User: How can a binder hold a surface that mixes acidic side chains with exposed, greasy ones? The target is a putative bacterial PIN family toxin from a toxin-antitoxin system, and the binder is an 83-residue minibinder.

Target: MRIVLDTNVLIDGFQDDFCAEAKLIDAVRSGELMAVATPKVMKEYRLILGRLIADRQYRSRIEEFLSMLEETEPEFVDVTIDDEEDMKFLEAAVGGEADVVVTSDRHLLDAGEADGVRIITPEEAWRRAEDEMGGQQEWQGIVQGWGLSAHDDDTEE

Starting binder: SARFLVRRFISGKLSADELIDKIKGKSLSQLLDVFGALFLELRREPKHKEVVEKFRDALAKARGENPNAEIAYNAVNGIVEIL

The two are predicted to dock like this:
């Protein structure tokens, strides 16, 4: 799953280690999820890190998260939302071919979907990430049951 | 990304014929990524079954002209039958 995080998700991840925000950040740090950002989104993340995240251990965790981001260029998104500054997350998501934009902002959430990108809460994003891991195992079992081998299709019995 | 491609198809931003065209040059491993993404979408949201069945029907028409459409028809039909 490829994601774009609203900047406030990084701030909210300080709440506790078991909140969805923290779990998403940790999954990006571990490489289990891919997070994408444009230069404009990266600039805002660095600004918030410098101004609003005081805890030394958490700053180090966010610095590691930033190091794992895939940088991309924005793409135009044909939707209207109330806060134009939030358009950068949608532009990053389309440009980076992200599956979801993750936010708790009701104005973004009310848009629901834009150009094939879903706009969902951190809790929903984490549920999808967990479900997707289970679904991938199920898919691998189906492929094996069909006798298809993506890594060994030259071998016949 | 196979997931992004599939989601654009499911959302109506990409037609079934456009999706068939995008899989034409893919390897078996890449095709399995696309089929896996379709499986995951239908598994999570069964309401998309009709859209996936329309893709299968478009693949049926393309089977003789595109070897990847033959593989895709069999896989997508199998997904629809399982789910």
């Amino acid at each position: 799953m490829r994601i774009v995080l609203d900047t406030n998700v990084l701030i909210d991840g300080f709440q506790d280690d078991f909140c969805a925000e923290a779990k998403l950040i940790d999954a990006v740090r571990s490489g289990e999820l891919m997070a994408v950002a444009t230069p404009k989104v990266m600039k805002e993340y660095r600004l918030i890190l410098g101004r609003l995240i005081a805890d030394r251990q958490y700053r180090s965790r966010i610095e590691e998260f930033l190091s794992m981001l895939e940088e991309t260029e924005p793409e135009f998104v044909d939707v209207t939302i109330d806060d134009e500054e939030d358009m950068k997350f949608l532009e990053a998501a389309v440009g980076g071919e992200a599956d979801v934009v993750v936010t708790s902002d009701r104005h973004l959430l009310d848009a629901g979907e834009a150009d094939g990108v879903r706009i969902i809460t951190p809790e929903e994003a984490w549920r999808r990430a967990e479900d997707e891991m289970g679904g991938q195992q199920e898919w691998q079992g189906i492929v094996q049951g069909w006798g298809l081998s993506a890594h060994d299709d030259d071998t016949e019995e | 990304s196979a997931r992004f491609l599939v989601r654009r198809f499911i959302s109506g931003k990409l037609s079934a014929d456009e999706l068939i065209d995008k899989i034409k040059g893919k390897s078996l491993s890449q095709l399995l990524d696309v089929f896996g993404a379709l499986f995951l979408e239908l598994r999570r949201e069964p309401k998309h079954k009709e859209v996936v069945e329309k893709f299968r029907d478009a693949l049926a028409k393309a089977r003789g002209e595109n070897p990847n459409a033959e593989i895709a028809y069999n896989a997508v039909n199998g997904i629809v039958e399982i789910l």

Model: It has to cover the nonpolar groups while leaving charged ones with partners or water. Initially, binder helix 1 lies by target E97 and D99, while helices 3 and 5 meet the target helix bearing W139, I142 and W146. All structures and outcomes here are computed predictions, unverified by measurement.

User: Is the binder variant F35→L + F39→Y predicted to improve on the start?

Model: Yes, it is a predicted improvement and becomes the running best. In helix 3, the smaller L35 still touches target W139. Y39 keeps the ring's contacts with target E138, W139 and I142 and adds a hydrogen bond to that glutamate. The new hydroxyl may explain the gain, though the two mutations are not separated.

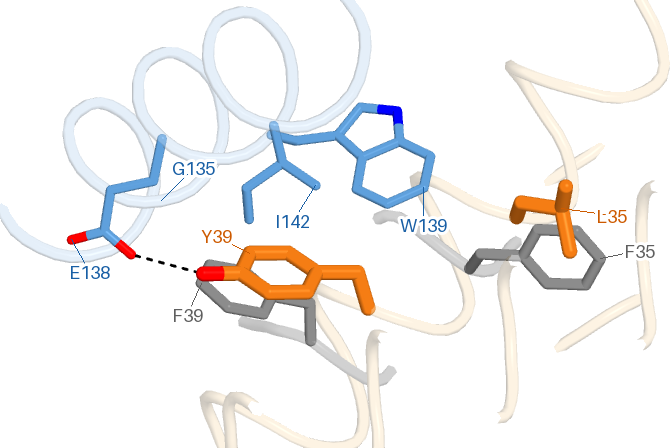
F39→Y and F35→L by target E138, W139 and I142, with old side chains gray, new ones orange and target residues blue. Throughout, dashed lines are the polar contacts of just the one model drawn; a bond that most other predictions lack is treated as absent in the text.

User: Is Y39→W + A75→L an upgrade over the running best?

Model: No, it's a predicted downgrade. W39 covers the same residues but loses the hydrogen bond to target E138. L75, in helix 5, reaches target L148 as well as W146. The binder shifts, perhaps to accommodate the added bulk.

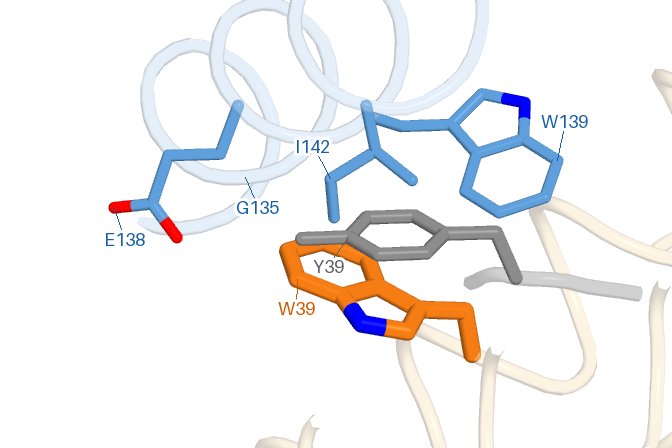
Y39→W by target E138, W139 and I142.

User: Is binding impaired by Y39→F + R43→V?

Model: Yes, severely in the prediction, which yields no reliable complex. Binder R43, in helix 3, forms salt bridges with target D131 and E138, which valine cannot do. Since the starting design docks with F39, losing the arginine is the likelier cause.

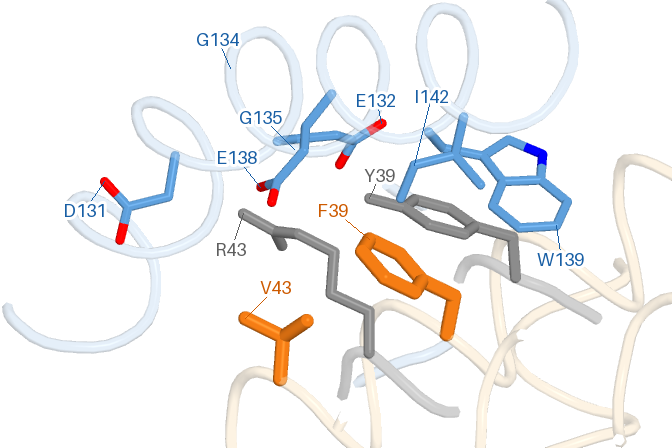
Y39→F and R43→V by target D131, E138 and W139.

User: Does R3→M + R43→H improve on the running best?

Model: No, it's a predicted step backward. Binder position 3, in helix 1, gives up its contact with target M1. H43 only grazes target E138, and is probably too short and too weakly charged to replace arginine's salt bridges.

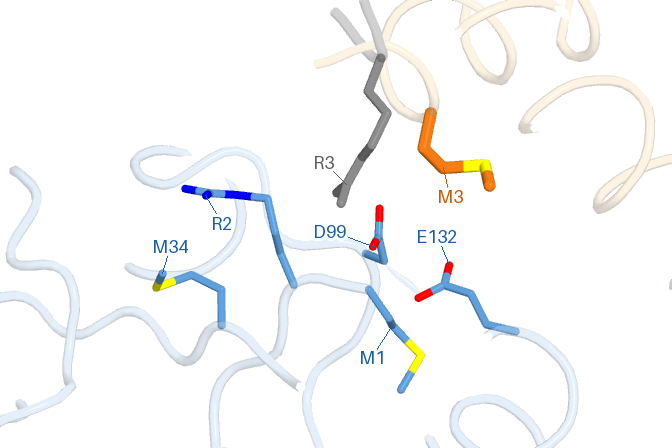
R3→M by target M1, D99 and E132.

User: Would L32→F + Y39→L be an upgrade?

Model: No, it's a large predicted downgrade, with no dependable placement of the binder. L32, in helix 3, normally rests against target V143. A ring may crowd that spot, while leucine at 39 lacks both tyrosine's flat face and its hydroxyl.

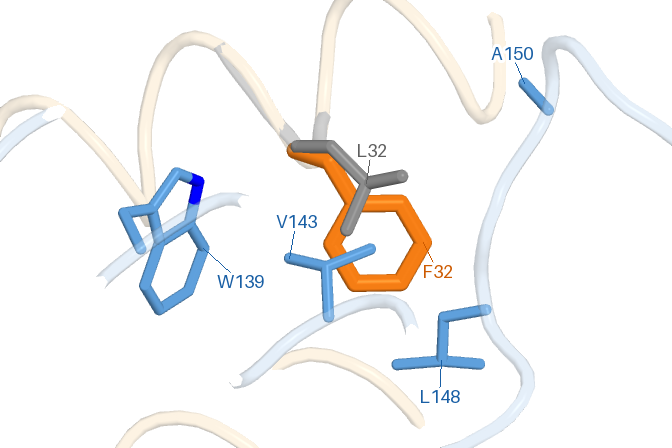
L32→F, overlaid on the earlier design's pose, by target W139, V143 and L148.

User: Does Y39→F + I79→A impair binding?

Model: Yes, predicted binding suffers greatly, and no clear docking emerges. The pair removes the hydroxyl that bonds to target E138 and shortens a helix 5 side chain lying against target W139, plausibly loosening the hold on that helix from two sides.

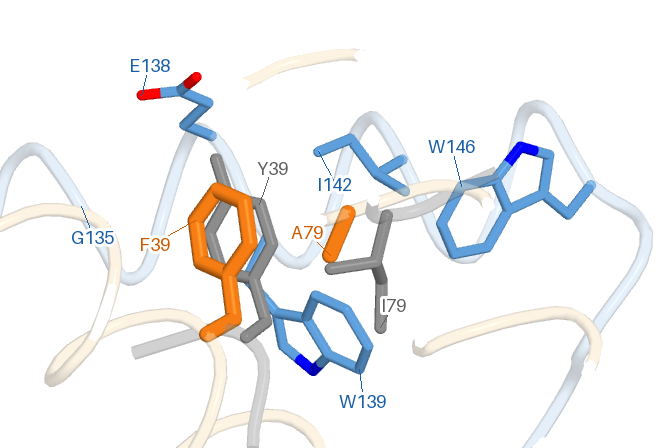
Y39→F and I79→A by target E138, W139 and W146.

User: Is R3→Q + R7→K expected to be an improvement?

Model: Yes, a large predicted improvement, so both mutations join L35 and Y39 in the running best. In helix 1, position 3 moves from target M1 to R2. K7 retains the salt bridge to target D99 and adds contact with E97 nearby. Binder F4 now also meets target R2 and G96, and binder S1 hydrogen-bonds to target E70. Removing a positive charge near the target's arginine may let the helix settle, but neither mutation can take sole credit.

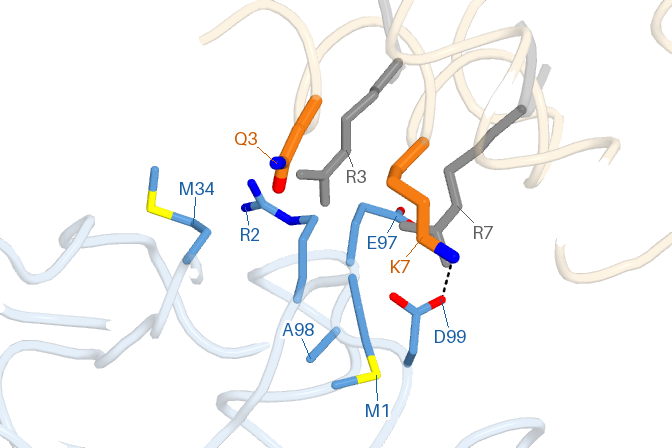
R3→Q and R7→K by target M1, R2, E97 and D99.

User: Is S29→G + L32→I an upgrade on that?

Model: No, it's a predicted sideways move and is not kept. Either residue at 29 merely brushes target A150. I32 keeps target V143 and L148 and adds W139 and A150, so extra contacts need not bring a benefit.

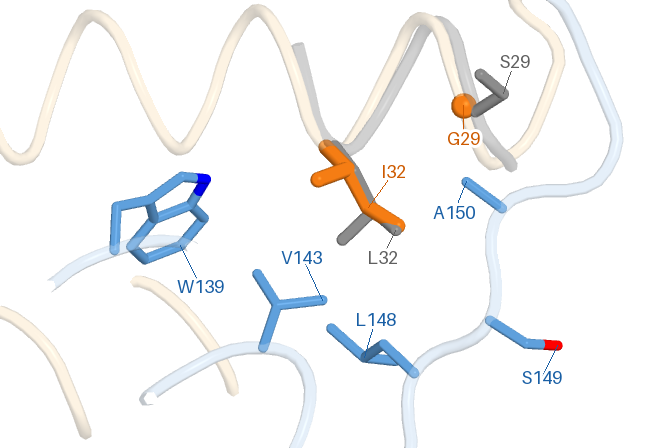
L32→I and S29→G by target V143, L148 and A150.

User: Is binding weakened by K13→R + L28→H?

Model: No, predicted binding is preserved, and the running best stands. In its loop, R13 makes the same salt bridges to target E75 and E97 as lysine, suggesting that either positive group serves. Position 28 stays at the fringe of the interface.

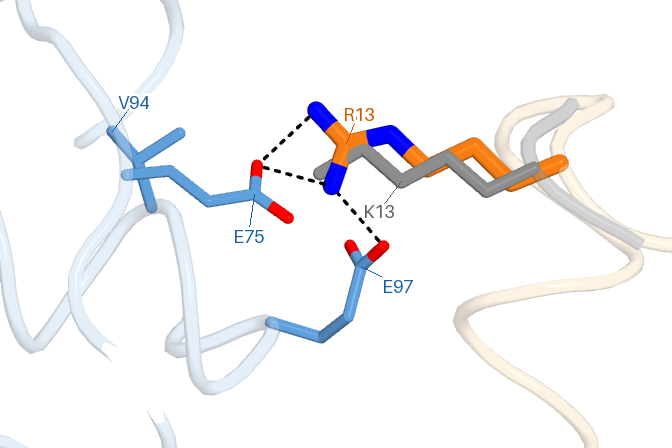
K13→R by target E75, V94 and E97.

User: Does the candidate L35→A + I79→L come out ahead?

Model: No, it's a predicted step backward. A35 still touches target W139, but L79 leaves that ring and only skims target W146. Thinner coverage of the first tryptophan is a reasonable explanation.

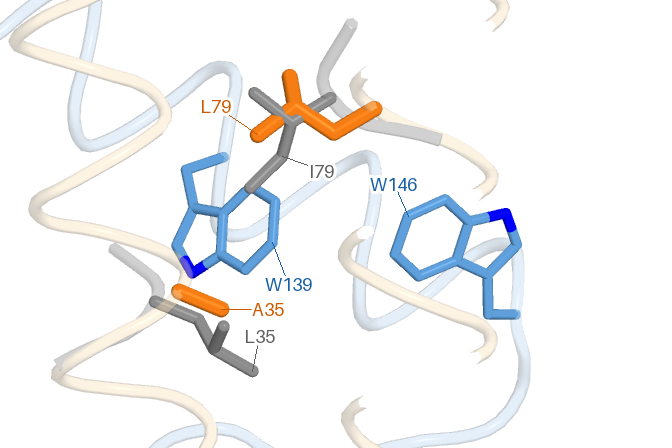
L35→A and I79→L by target W139 and W146.

User: Is R8→A + E41→Y an upgrade for binding?

Model: No, it's a steep predicted downgrade. Alanine forfeits the salt bridges from R8, in helix 1, to target E75 and E97, and binder S1 and F4 lose contacts too. Y41, in helix 3, removes a negative charge near target D99, but any relief appears to be outweighed.

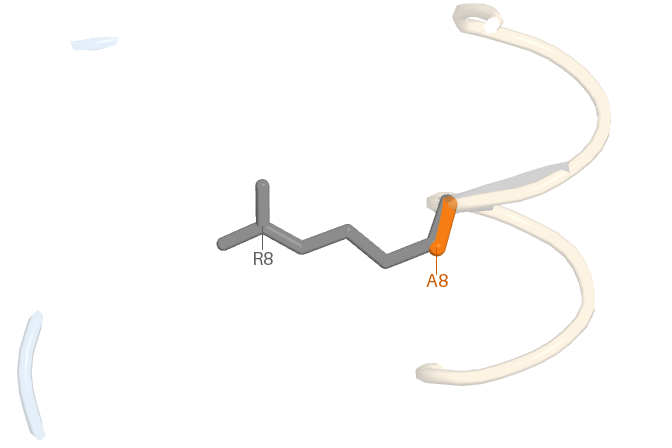
R8→A, with the old binder overlaid on the new pose.

User: Is binding impaired by L32→D + R44→H?

Model: Yes, it is predicted to be badly impaired, with no trustworthy arrangement of the pair. Aspartate brings a charge to where leucine meets nonpolar target V143 and L148. Histidine is also unlikely to sustain the salt bridge from R44, in helix 3, to target D99.

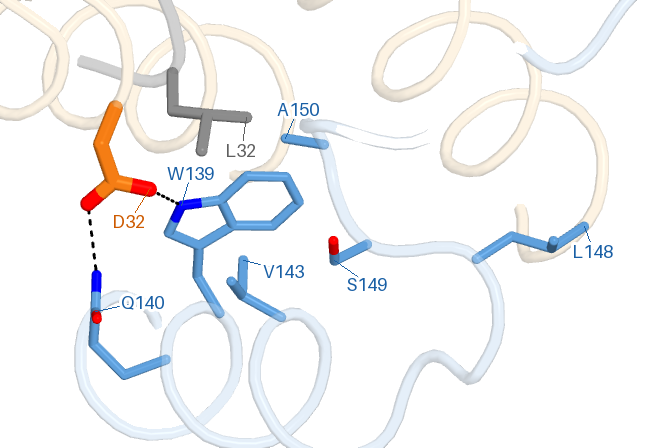
L32→D by target W139, V143 and L148.

User: Would L40→Y + I79→L improve on the running best?

Model: No, it's a long step backward in the prediction. L40, in helix 3, lies against target E132, G135 and Q136, whereas tyrosine meets target Q136 and W139. L79 touches target W139 and W146, but binder I82 loses target I142. The ring may be too bulky for the close approach that glycine allows, though L79 could share the blame.

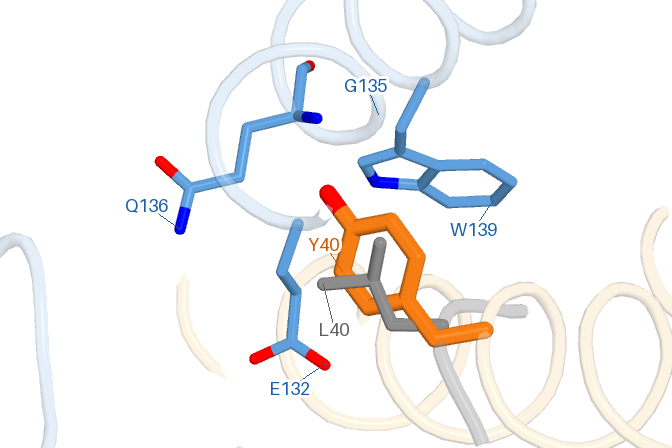
L40→Y by target E132, G135, Q136 and W139.

User: Does R8→K + E45→R count as an upgrade?

Model: No, it's a major predicted downgrade. Despite keeping its charge, K8 holds neither target E75 nor E97, perhaps because it lacks arginine's reach and forked tip. In the binder loop, R45 turns a salt bridge with target R118 into a meeting of like charges.

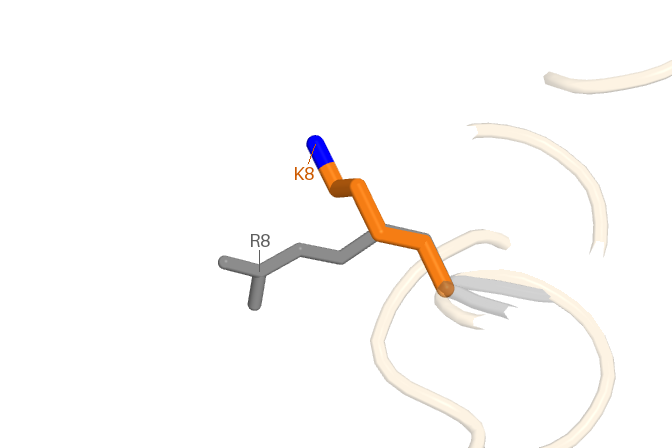
R8→K, with the old binder overlaid on the new pose.

User: Does binding suffer with L35→F + E45→K?

Model: Yes, predicted binding falls sharply. F35 touches target W139 as leucine does, but K45 loses the salt bridge to target R118. Binder S1, Q3 and F4 also lose contacts, a distant effect that the local changes do not explain.

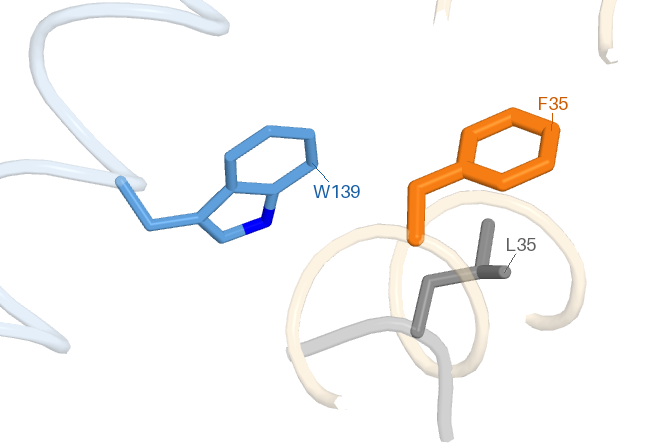
L35→F by target W139.

User: Is F4→Y + R44→Y predicted to be an improvement?

Model: No, it is predicted to be much worse. Y4 keeps the ring's contacts with target R2, G96 and E97. However, Y44 gives up the salt bridge to target D99, and binder R8 loses its bridge to target E75. Those lost charge pairs may account for the decline.

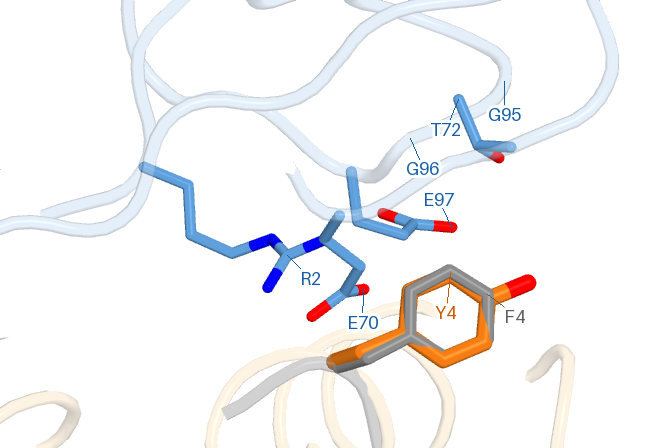
F4→Y by target R2, G96 and E97.

User: Is the candidate S1→R + R43→Y an upgrade?

Model: No, it's a large predicted downgrade, and the docking becomes uncertain. It replaces both the terminal serine that bonds to target E70 and the arginine that pairs with target D131 and E138. Neutral tyrosine probably suits those acids poorly.

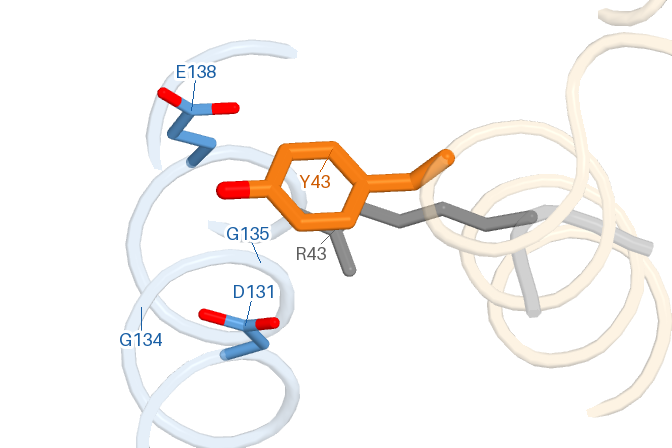
R43→Y by target D131, G135 and E138.

User: Is binding impaired by Y39→E + I82→R?

Model: Yes, heavily in the prediction, with no convincing complex. Y39 and the helix 5 residue I82 both normally cover target I142. Charges there are probably costly to bury, and E39 may also repel target E138.

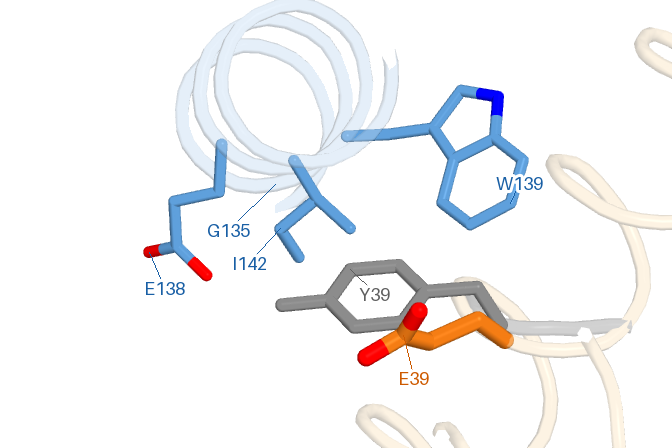
Y39→E, overlaid on the earlier design's pose, by target E138, W139 and I142.

User: Which design is best overall?

Model: The one carrying R3→Q + R7→K + F35→L + F39→Y. It is predicted to be far better than the start, with a confidently modelled interface.

Final binder: SAQFLVKRFISGKLSADELIDKIKGKSLSQLLDVLGALYLELRREPKHKEVVEKFRDALAKARGENPNAEIAYNAVNGIVEIL

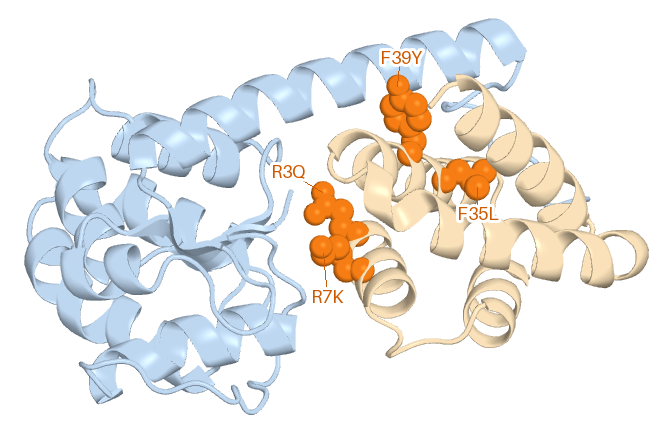
The whole final complex, with the target pale blue, the binder pale orange and side chains that differ from the start as orange spheres.

User: What does this target want from a binder?

Model: The predictions favor a nonpolar patch supported by well-placed charges, though paired mutations make each position's role an inference.

Against target W139, I142, V143 and L148, they favor aliphatic side chains at binder 32, 35, 79 and 82, with leucine or isoleucine serving at 32. Tyrosine at 39 adds a hydrogen bond to target E138, and leucine at 40 fits over target G135.

Around the acids, they favor binder R43 for target D131 and E138, binder K7 and R44 for target D99, and binder R8 with lysine or arginine at 13 for target E75 and E97. Near the target's arginines the preference changes: neutral binder Q3 and F4 lie against target R2, and acidic binder E45 pairs with target R118.

The predictions disfavor candidates that put charges into the nonpolar patch, trim it to alanine or add bulkier rings to it, as well as those that replace the binder's arginines at 8, 43 or 44 or make position 45 positive.